The binder covers a mostly helical patch on the NPH3 domain of At3g49900, a BTB/POZ domain-containing protein from Arabidopsis thaliana. Leucines, valines and a methionine give this surface a nonpolar middle, with a loop proline nearby and glutamates, glutamines and an arginine adding polar groups. Every structure and binding effect described here was predicted by computation, and none was measured.

Target sequence: LPAGDFNVVADAVQQRFPRHDLLYRIVDAYVKEHDGEMTEEEKVQICNSIDCDKLSPPLLLHAVQNPKMPLRFIVRAMLQEQLN

Starting binder, 93 residues: SIDGLTPEEMKDLEIKLLAGLFEIHRKKLKKQIKKKYKDGKIKKKLNKQVDKQNKELFEFIKKELEKLSDEHPQGVFTKEEIQAMIKFIKENQ

Co-folded model of the target and the binder:
């Protein structure tokens, strides 16, 4: 599934759900499956649909420790973790 | 202020801020371990795991920042992001 088509689906999920735990798990699986095939811009775009304040504490911790995610996302997750 | 920094100075600042975030994260994890576990041997083992994992992740992410800095001489993070990191670190020292 191309990243552009994935982003359309991810945006629809973002609008419908108050928790992004499922969205995070889907994005994580997608990035891991396409590791080495994605540019940093593509990774940033996919992760933009995830709102870190909608992640449960376990998944937020997972996000902070996830080296496959863009640097910018990891930083956002760390800042959000302190607010929780 | 961050205005007028050379590319090398900006890179050093961004690395320092990233190191600060990882240190705060490390301390938060150790505080959670202290609250959750009473057994001193278990706490000691988990604290060692936290230190090791935190160091390894920081070193990996630092290398990614260094690569991105080569492509972004004005900085990898926006001014707003840098200011948020500074505020966060000051509030959690």
């Amino acid at each position: 599934l191309p990243a552009g088509d994935f982003n359309v689906v991810a945006d629809a999920v973002q609008q419908r759900f108050p928790r992004h735990d499922l969205l995070y798990r889907i994005v994580d699986a997608y990035v891991k499956e396409h590791d080495g095939e994605m540019t940093e811009e593509e990774k940033v775009q996919i992760c933009n649909s995830i709102d870190c304040d909608k992640l449960s504490p376990p998944l937020l911790l997972h996000a902070v420790q996830n080296p496959k995610m863009p640097l910018r996302f990891i930083v956002r997750a760390m800042l959000q973790e302190q607010l929780n | 202020s961050i205005d007028g920094l050379t590319p090398e100075e900006m890179k050093d600042l961004e690395i320092k801020l990233l190191a600060g975030l990882f240190e705060i994260h490390r301390k938060k994890l150790k505080k959670q371990i202290k609250k959750k576990y009473k057994d001193g041997k278990i706490k000691k083992k988990l604290n060692k795991q936290v230190d090791k994992q935190n160091k390894e992740l920081f070193e990996f992410i630092k290398k990614e920042l260094e690569k991105l800095s080569d492509e972004h001489p004005q900085g990898v993070f926006t001014k707003e992001e840098i200011q948020a990191m500074i505020k966060f670190i000051k509030e959690n020292q």

The starting minibinder met the target with three helices and a loop. Helix 1 ran from target L71 past M78 to E81, helix 2 covered target P67 and L71, and helix 3 lay along target R72, V75, L79 and Q82. Each variant was made from, and compared with, the best design so far.

L18Y+T78Y ranked worse than the start. Binder L18, on helix 1, had rested against target L71, while T78 in the binder's loop only grazed target R72. The variant could not be placed reliably on the target, so its contacts offer no explanation.

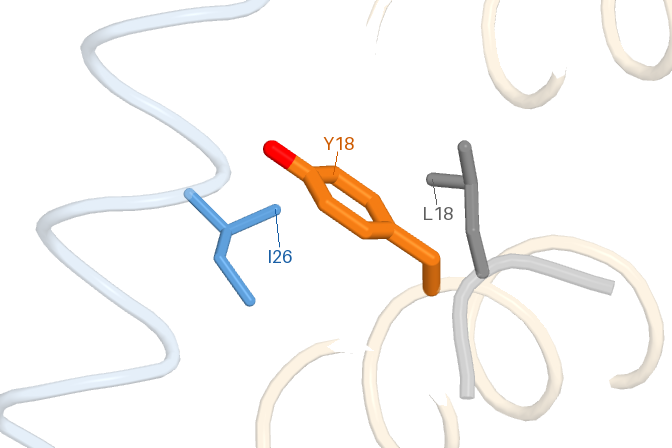
L18Y near target I26, with the old binder laid onto the new pose, the old side chain in gray, the new one in orange and the target residue in blue. Here and below, any dashes link polar atoms that lie close in one sampled model; a bond that most other predictions lack is treated as absent in the text.

F60H+F88V ranked far better and became the best design so far. On binder helix 2, H60 kept the phenylalanine's contact with target P67 and added a hydrogen bond to its backbone. On helix 3, V88 still touched target L79 and Q82. Binder L21 shifted from target V75 to L79, binder M85 also reached that leucine, and binder I24 met target Q82. Removing a bulky ring may have let these neighbors settle closer, though this pair alone cannot divide the credit.

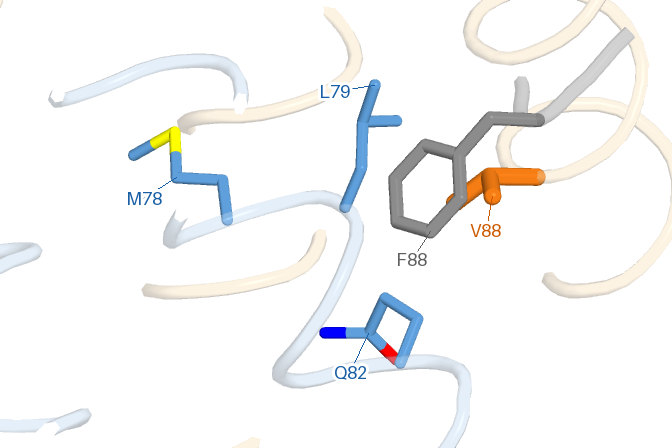
F88V beside target M78, L79 and Q82.

K28M ranked better still and was carried forward. The lysine on binder helix 1 had lain against target E81 and hydrogen-bonded to its backbone. Methionine kept the packing without the bond. The contacts do not explain the gain, but a flexible nonpolar chain may suit the carbon stem of that glutamate.

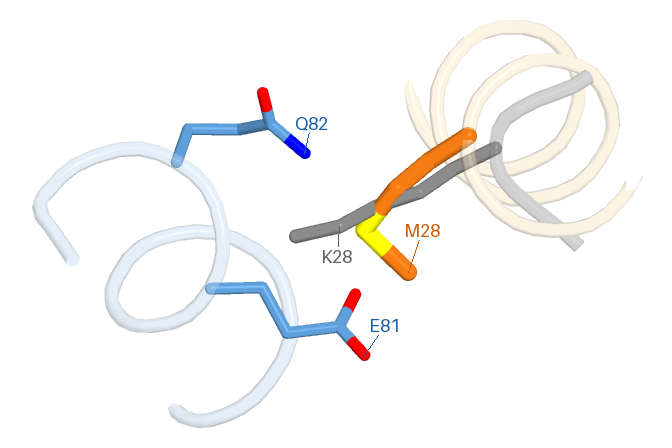
K28M beside target E81 and Q82.

With H25I, the design ranked worse. Binder H25, on helix 1, had touched target V64 and M78 and hydrogen-bonded to target E81, whereas isoleucine retained only M78. Binder H60 also lost its hydrogen bond. Histidine probably fits because its ring can pack and offer a polar partner at once.

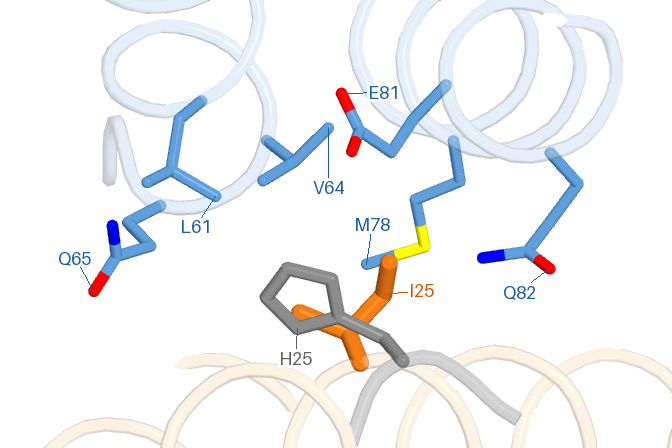
H25I among target V64, M78 and E81.

L57W left the ranking about level and was not kept. On binder helix 2, leucine had contacted target Q65 and P67. Tryptophan extended that to target V64, N66 and I74, with a hydrogen bond to the V64 backbone. However, binder L18 and I61 left target L71 and binder H60 lost its hydrogen bond, so losses elsewhere may have cancelled the local gains.

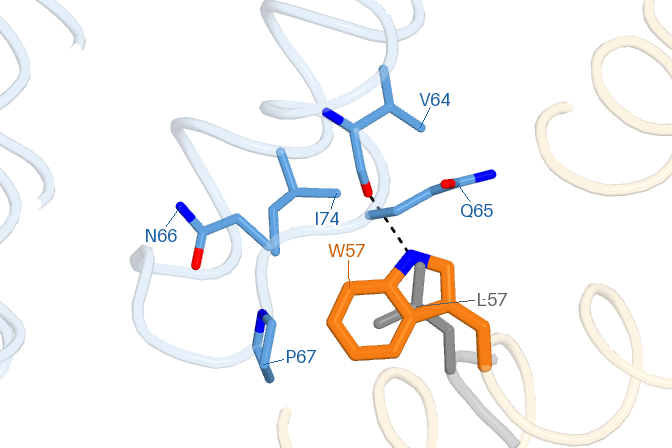
L57W with target V64, Q65, N66, P67 and I74.

I61V+E81D also ranked about the same and was set aside. Shortening binder I61, on helix 2, preserved contact with target L71 but gave up target I74. On binder helix 3, the salt bridge from E81 to target R72 became one from D81 to target R76. A second arginine within reach may make the shorter acid tolerable.

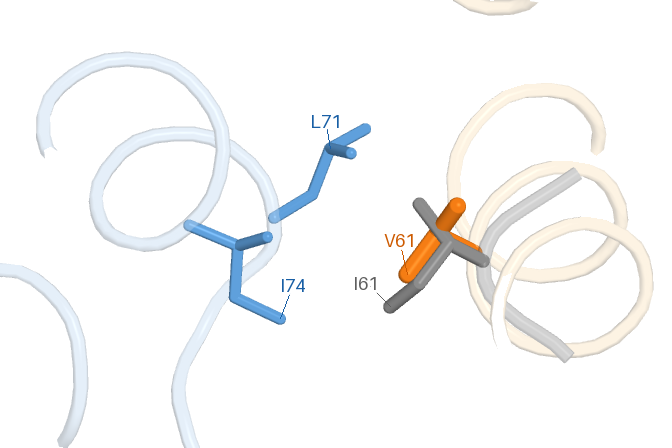
I61V beside target L71 and I74.

H60W+A84I ranked far worse. Binder H60 had packed and hydrogen-bonded at target P67, and A84 on binder helix 3 had just brushed target L79. Both replacements add bulk, so crowding is plausible, but there was no trustworthy model of the complex to show which mattered.

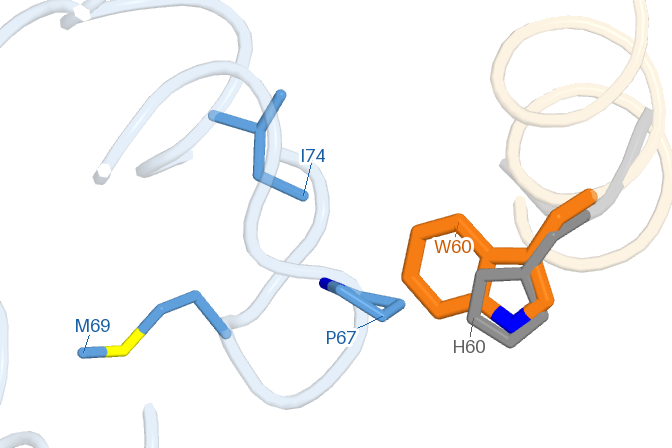
H60W near target P67, M69 and I74.

The helix 1 pair F22Y+H25N ranked worse. Binder Y22 touched target M78 just as phenylalanine had. Binder N25 also kept M78, but lost target V64 and the hydrogen bond to target E81. The resemblance to H25I suggests that polarity alone cannot replace histidine's reach and shape, although the tyrosine may have contributed.

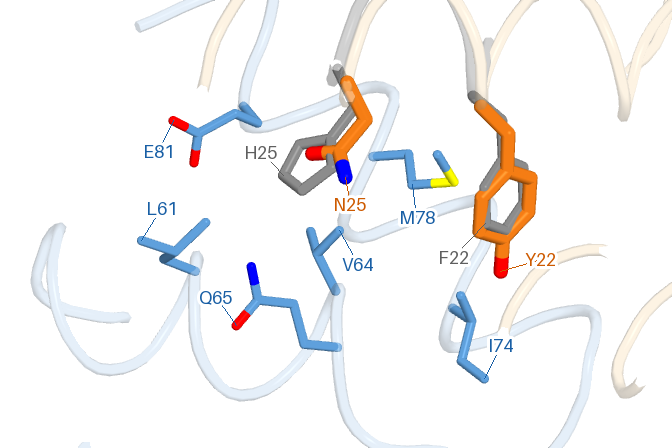
H25N and F22Y among target V64, I74, M78 and E81.

F22I+M28N ranked slightly worse. Binder position 22 again held on to target M78, while N28 exchanged methionine's packing against target E81 for a hydrogen bond to target Q82. Binder H25 slipped off target M78, and binder L57 moved from target Q65 and P67 to V64. The new contacts apparently did not quite repay the lost ones.

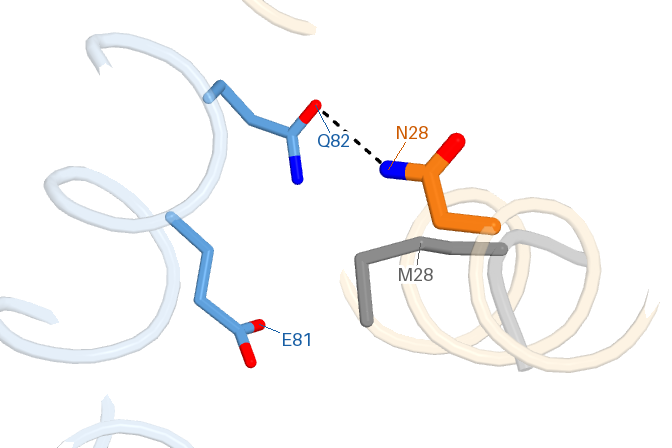
M28N beside target E81 and Q82.

Combining L29S+F77E gave a design that ranked far worse. F77, in the binder's loop, had covered target L71 and V75. Glutamate kept V75 and formed a salt bridge with target R72, but left L71, and binder V76 lost its backbone hydrogen bond to that arginine. On binder helix 1, serine gave up L29's light touch on target L61 and Q65. Either loss of a nonpolar side chain could have been costly, and the salt bridge did not rescue the pair.

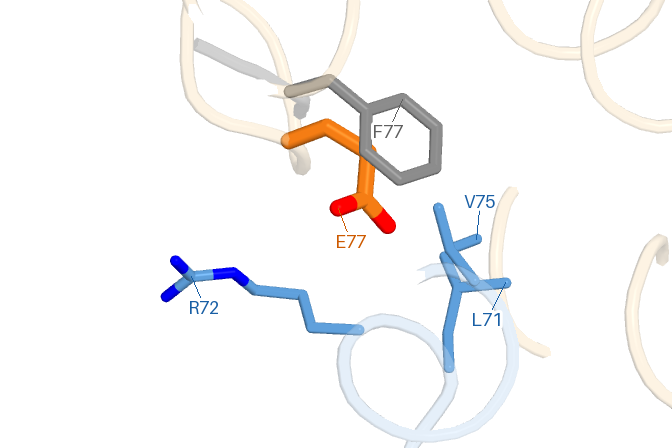
F77E with target L71, R72 and V75.

F22L+N92L made no real difference to the ranking and was not adopted. Binder L22 stayed against target M78, and L92 on binder helix 3 packed against target Q82, which asparagine had only skimmed. Elsewhere, new hydrogen bonds to target Q65 came with reduced packing at target P67, I74 and M78, perhaps an even trade.

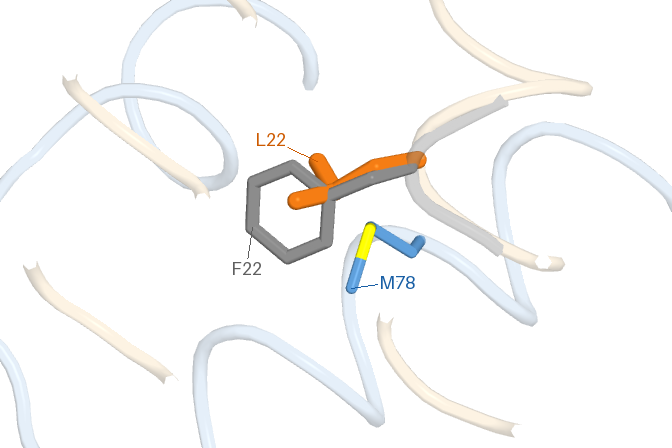
F22L beside target M78.

L65M likewise ranked about level, so leucine stayed. Both side chains reached from binder helix 2 to target L71, suggesting that this spot accepts either of these similarly sized nonpolar residues.

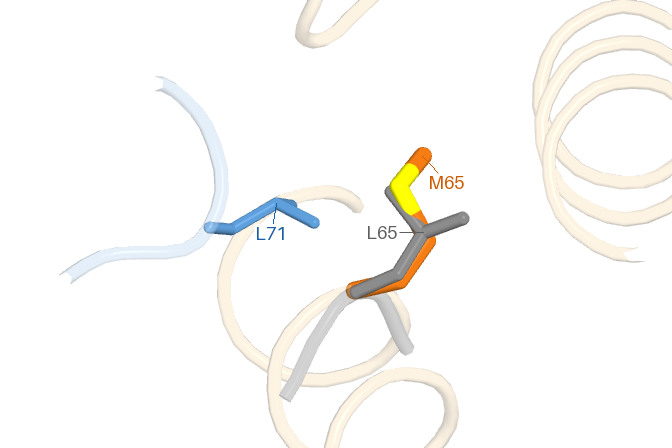
L65M beside target L71.

L29Q+V88F ranked far worse. Binder Q29 made only glancing contact with target Q65. The restored F88 still met target L79 and Q82, but binder L21 went back from target L79 to V75, and binder I24 lost target Q82. Much of the rearrangement seen with F60H+F88V was thus undone.

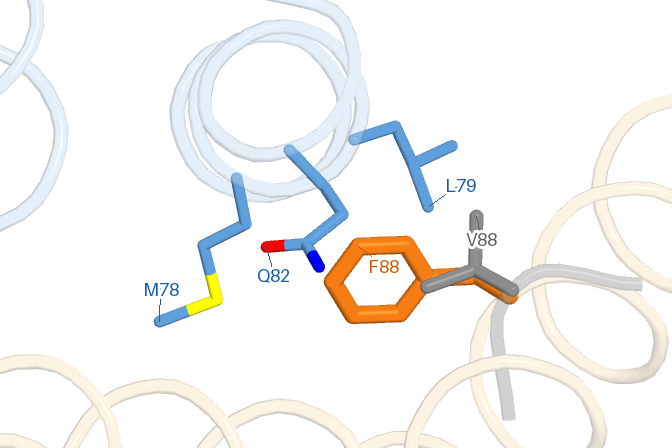
V88F beside target M78, L79 and Q82.

With H25V+K36E, both on binder helix 1, the design ranked worse. Valine kept target M78 but lost target V64 and the hydrogen bond to target E81, as the other histidine replacements had. Binder position 36 had no lasting contact with the target in either form. That points toward H25V, although an effect of the charge reversal cannot be excluded.

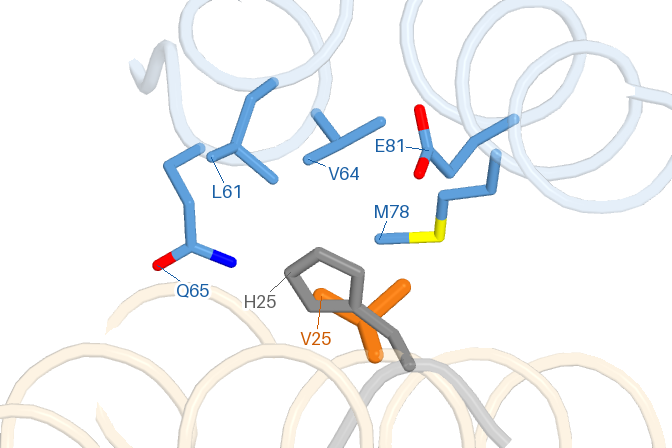
H25V among target V64, M78 and E81.

L57D+E81D ranked worse too. Binder D57 lost leucine's contact with target P67 and scarcely reached target Q65, while binder H60 lost its hydrogen bond. Binder D81 again switched from target R72 to R76. Since E81D had been tolerated alongside I61V, the likelier cause is a short, charged side chain where leucine had packed.

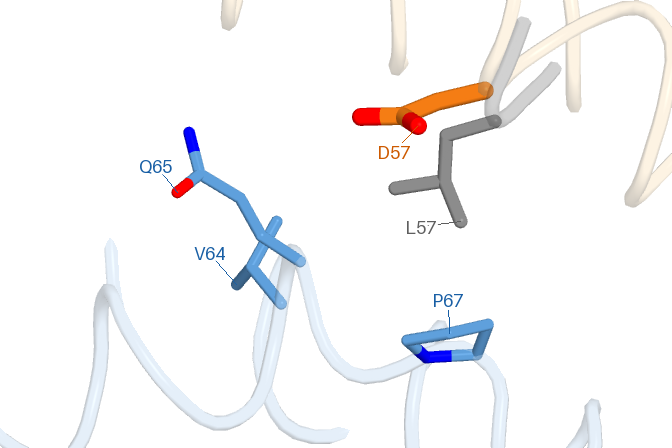
L57D near target V64, Q65 and P67.

On its own, V88F ranked worse. The ring touched target L79 and Q82 as valine had, but binder I24 again lost Q82, even as binder N92 gained a hydrogen bond to it. This isolates a preference for valine over phenylalanine, probably a matter of fit. The steeper fall with L29Q+V88F also suggests that binder L29 matters more than its faint contacts imply.

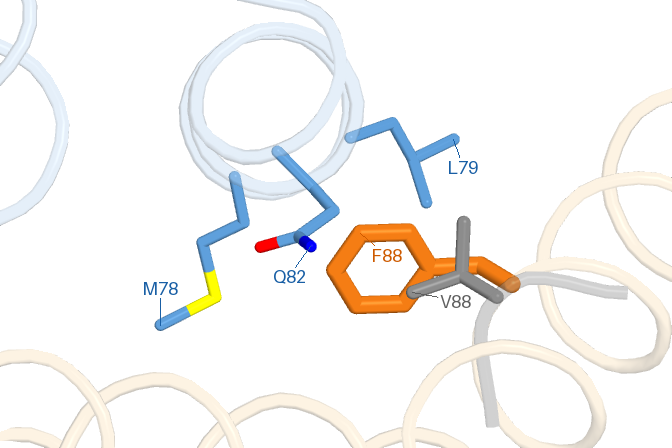
V88F with target M78, L79 and Q82.

L65V+M85F ranked far worse. Binder L65 had rested on target L71, and M85, on binder helix 3, had spanned target V75 and L79. No dependable arrangement emerged for the variant. Valine may have been too short or phenylalanine too bulky and rigid, but both ideas remain guesses.

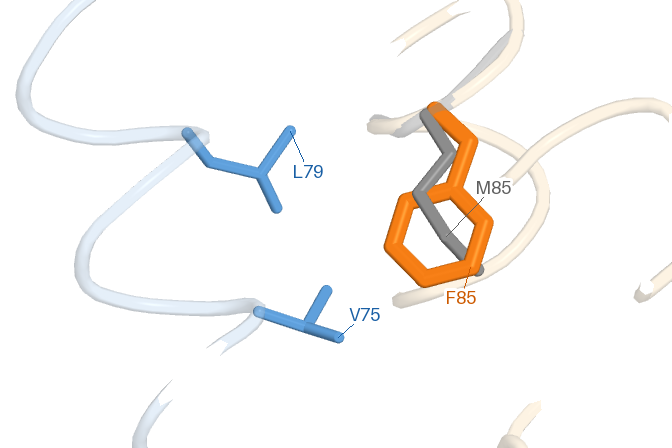
M85F near target V75 and L79.

I24L+I61N ranked better, and both mutations were kept. On binder helix 1, L24 maintained the contact with target Q82. On helix 2, N61 stayed against target L71 but lost target I74. Binder H25 gained a hydrogen bond to target Q65 and packing against target E81, binder L68 reached target L71, and binder L57 left target P67. The benefit may lie in a small resettling of the interface, and neither mutation can be credited alone.

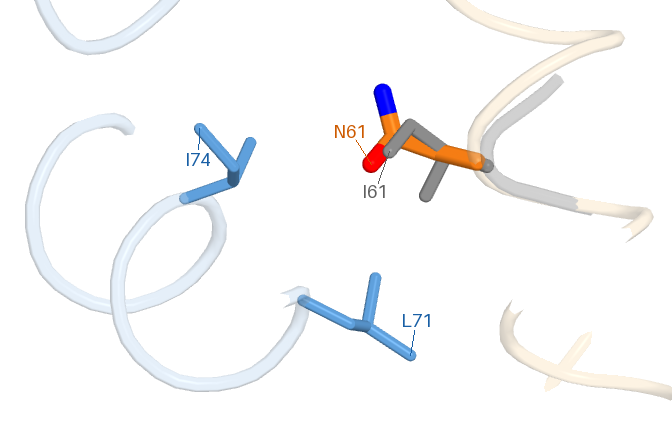
I61N beside target L71 and I74.

V88I+N92L ranked about the same as this new best design so far and was not kept. Binder I88 added target L83 to valine's contacts with L79 and Q82, and binder L92 leaned more fully on Q82 than asparagine had. Meanwhile, binder H25 lost its hydrogen bond to target Q65, which may have offset the extra packing.

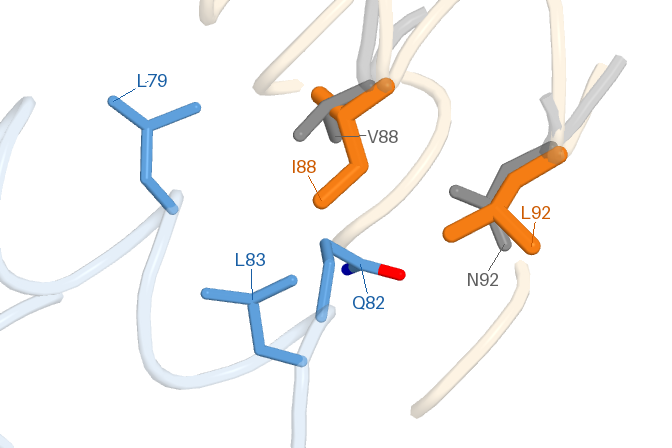
V88I and N92L with target L79, Q82 and L83.

The best design overall carried I24L+K28M+F60H+I61N+F88V. It ranked far better than the start, and its interface was predicted with confidence.

Final sequence: SIDGLTPEEMKDLEIKLLAGLFELHRKMLKKQIKKKYKDGKIKKKLNKQVDKQNKELFEHNKKELEKLSDEHPQGVFTKEEIQAMIKVIKENQ

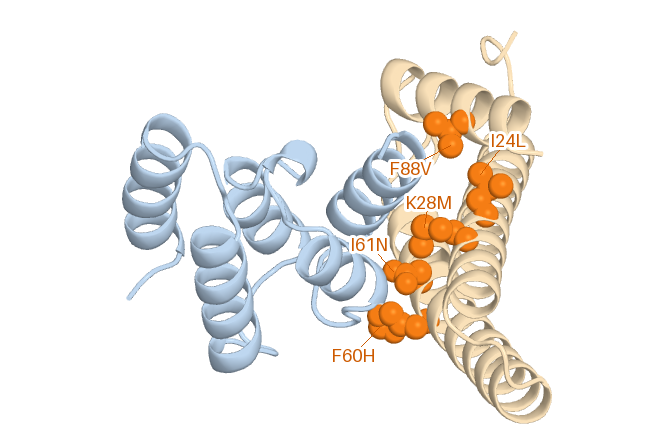
The whole final complex, with the target in pale blue, the binder in pale orange and the side chains that differ from the start as orange spheres.

Against this target, the predictions favor nonpolar cover over target L71, V75, M78 and L79, supplied by binder L18, L21, F22, L65, L68, F77, M85 and V88. Size matters within that cover. Binder position 88 did better with valine than phenylalanine and tolerated isoleucine in a paired change, while position 65 accepted leucine or methionine. Toward the edges, the favored binder residues were methionine at 28, leucine at 29, and leucine or tryptophan at 57, with L24 and N61 favored as a pair.

The predictions also favor polar groups that pack as well as bond. Binder H25, lying against target V64 and M78 while hydrogen-bonding to target E81, is the clearest case, since every variant replacing it ranked worse. Binder H60 played a similar role at target P67, though its contribution was never isolated, and either acid at binder position 81 found a target arginine.

The clearest things to avoid in the binder are phenylalanine at 88 and the loss of H25. Paired mutations add less certain warnings against polar or charged replacements at 29, 57 and 77, and against the combinations L18Y+T78Y, H60W+A84I and L65V+M85F, each of which brought in a large aromatic ring and left the binder without a reliable predicted position on the target.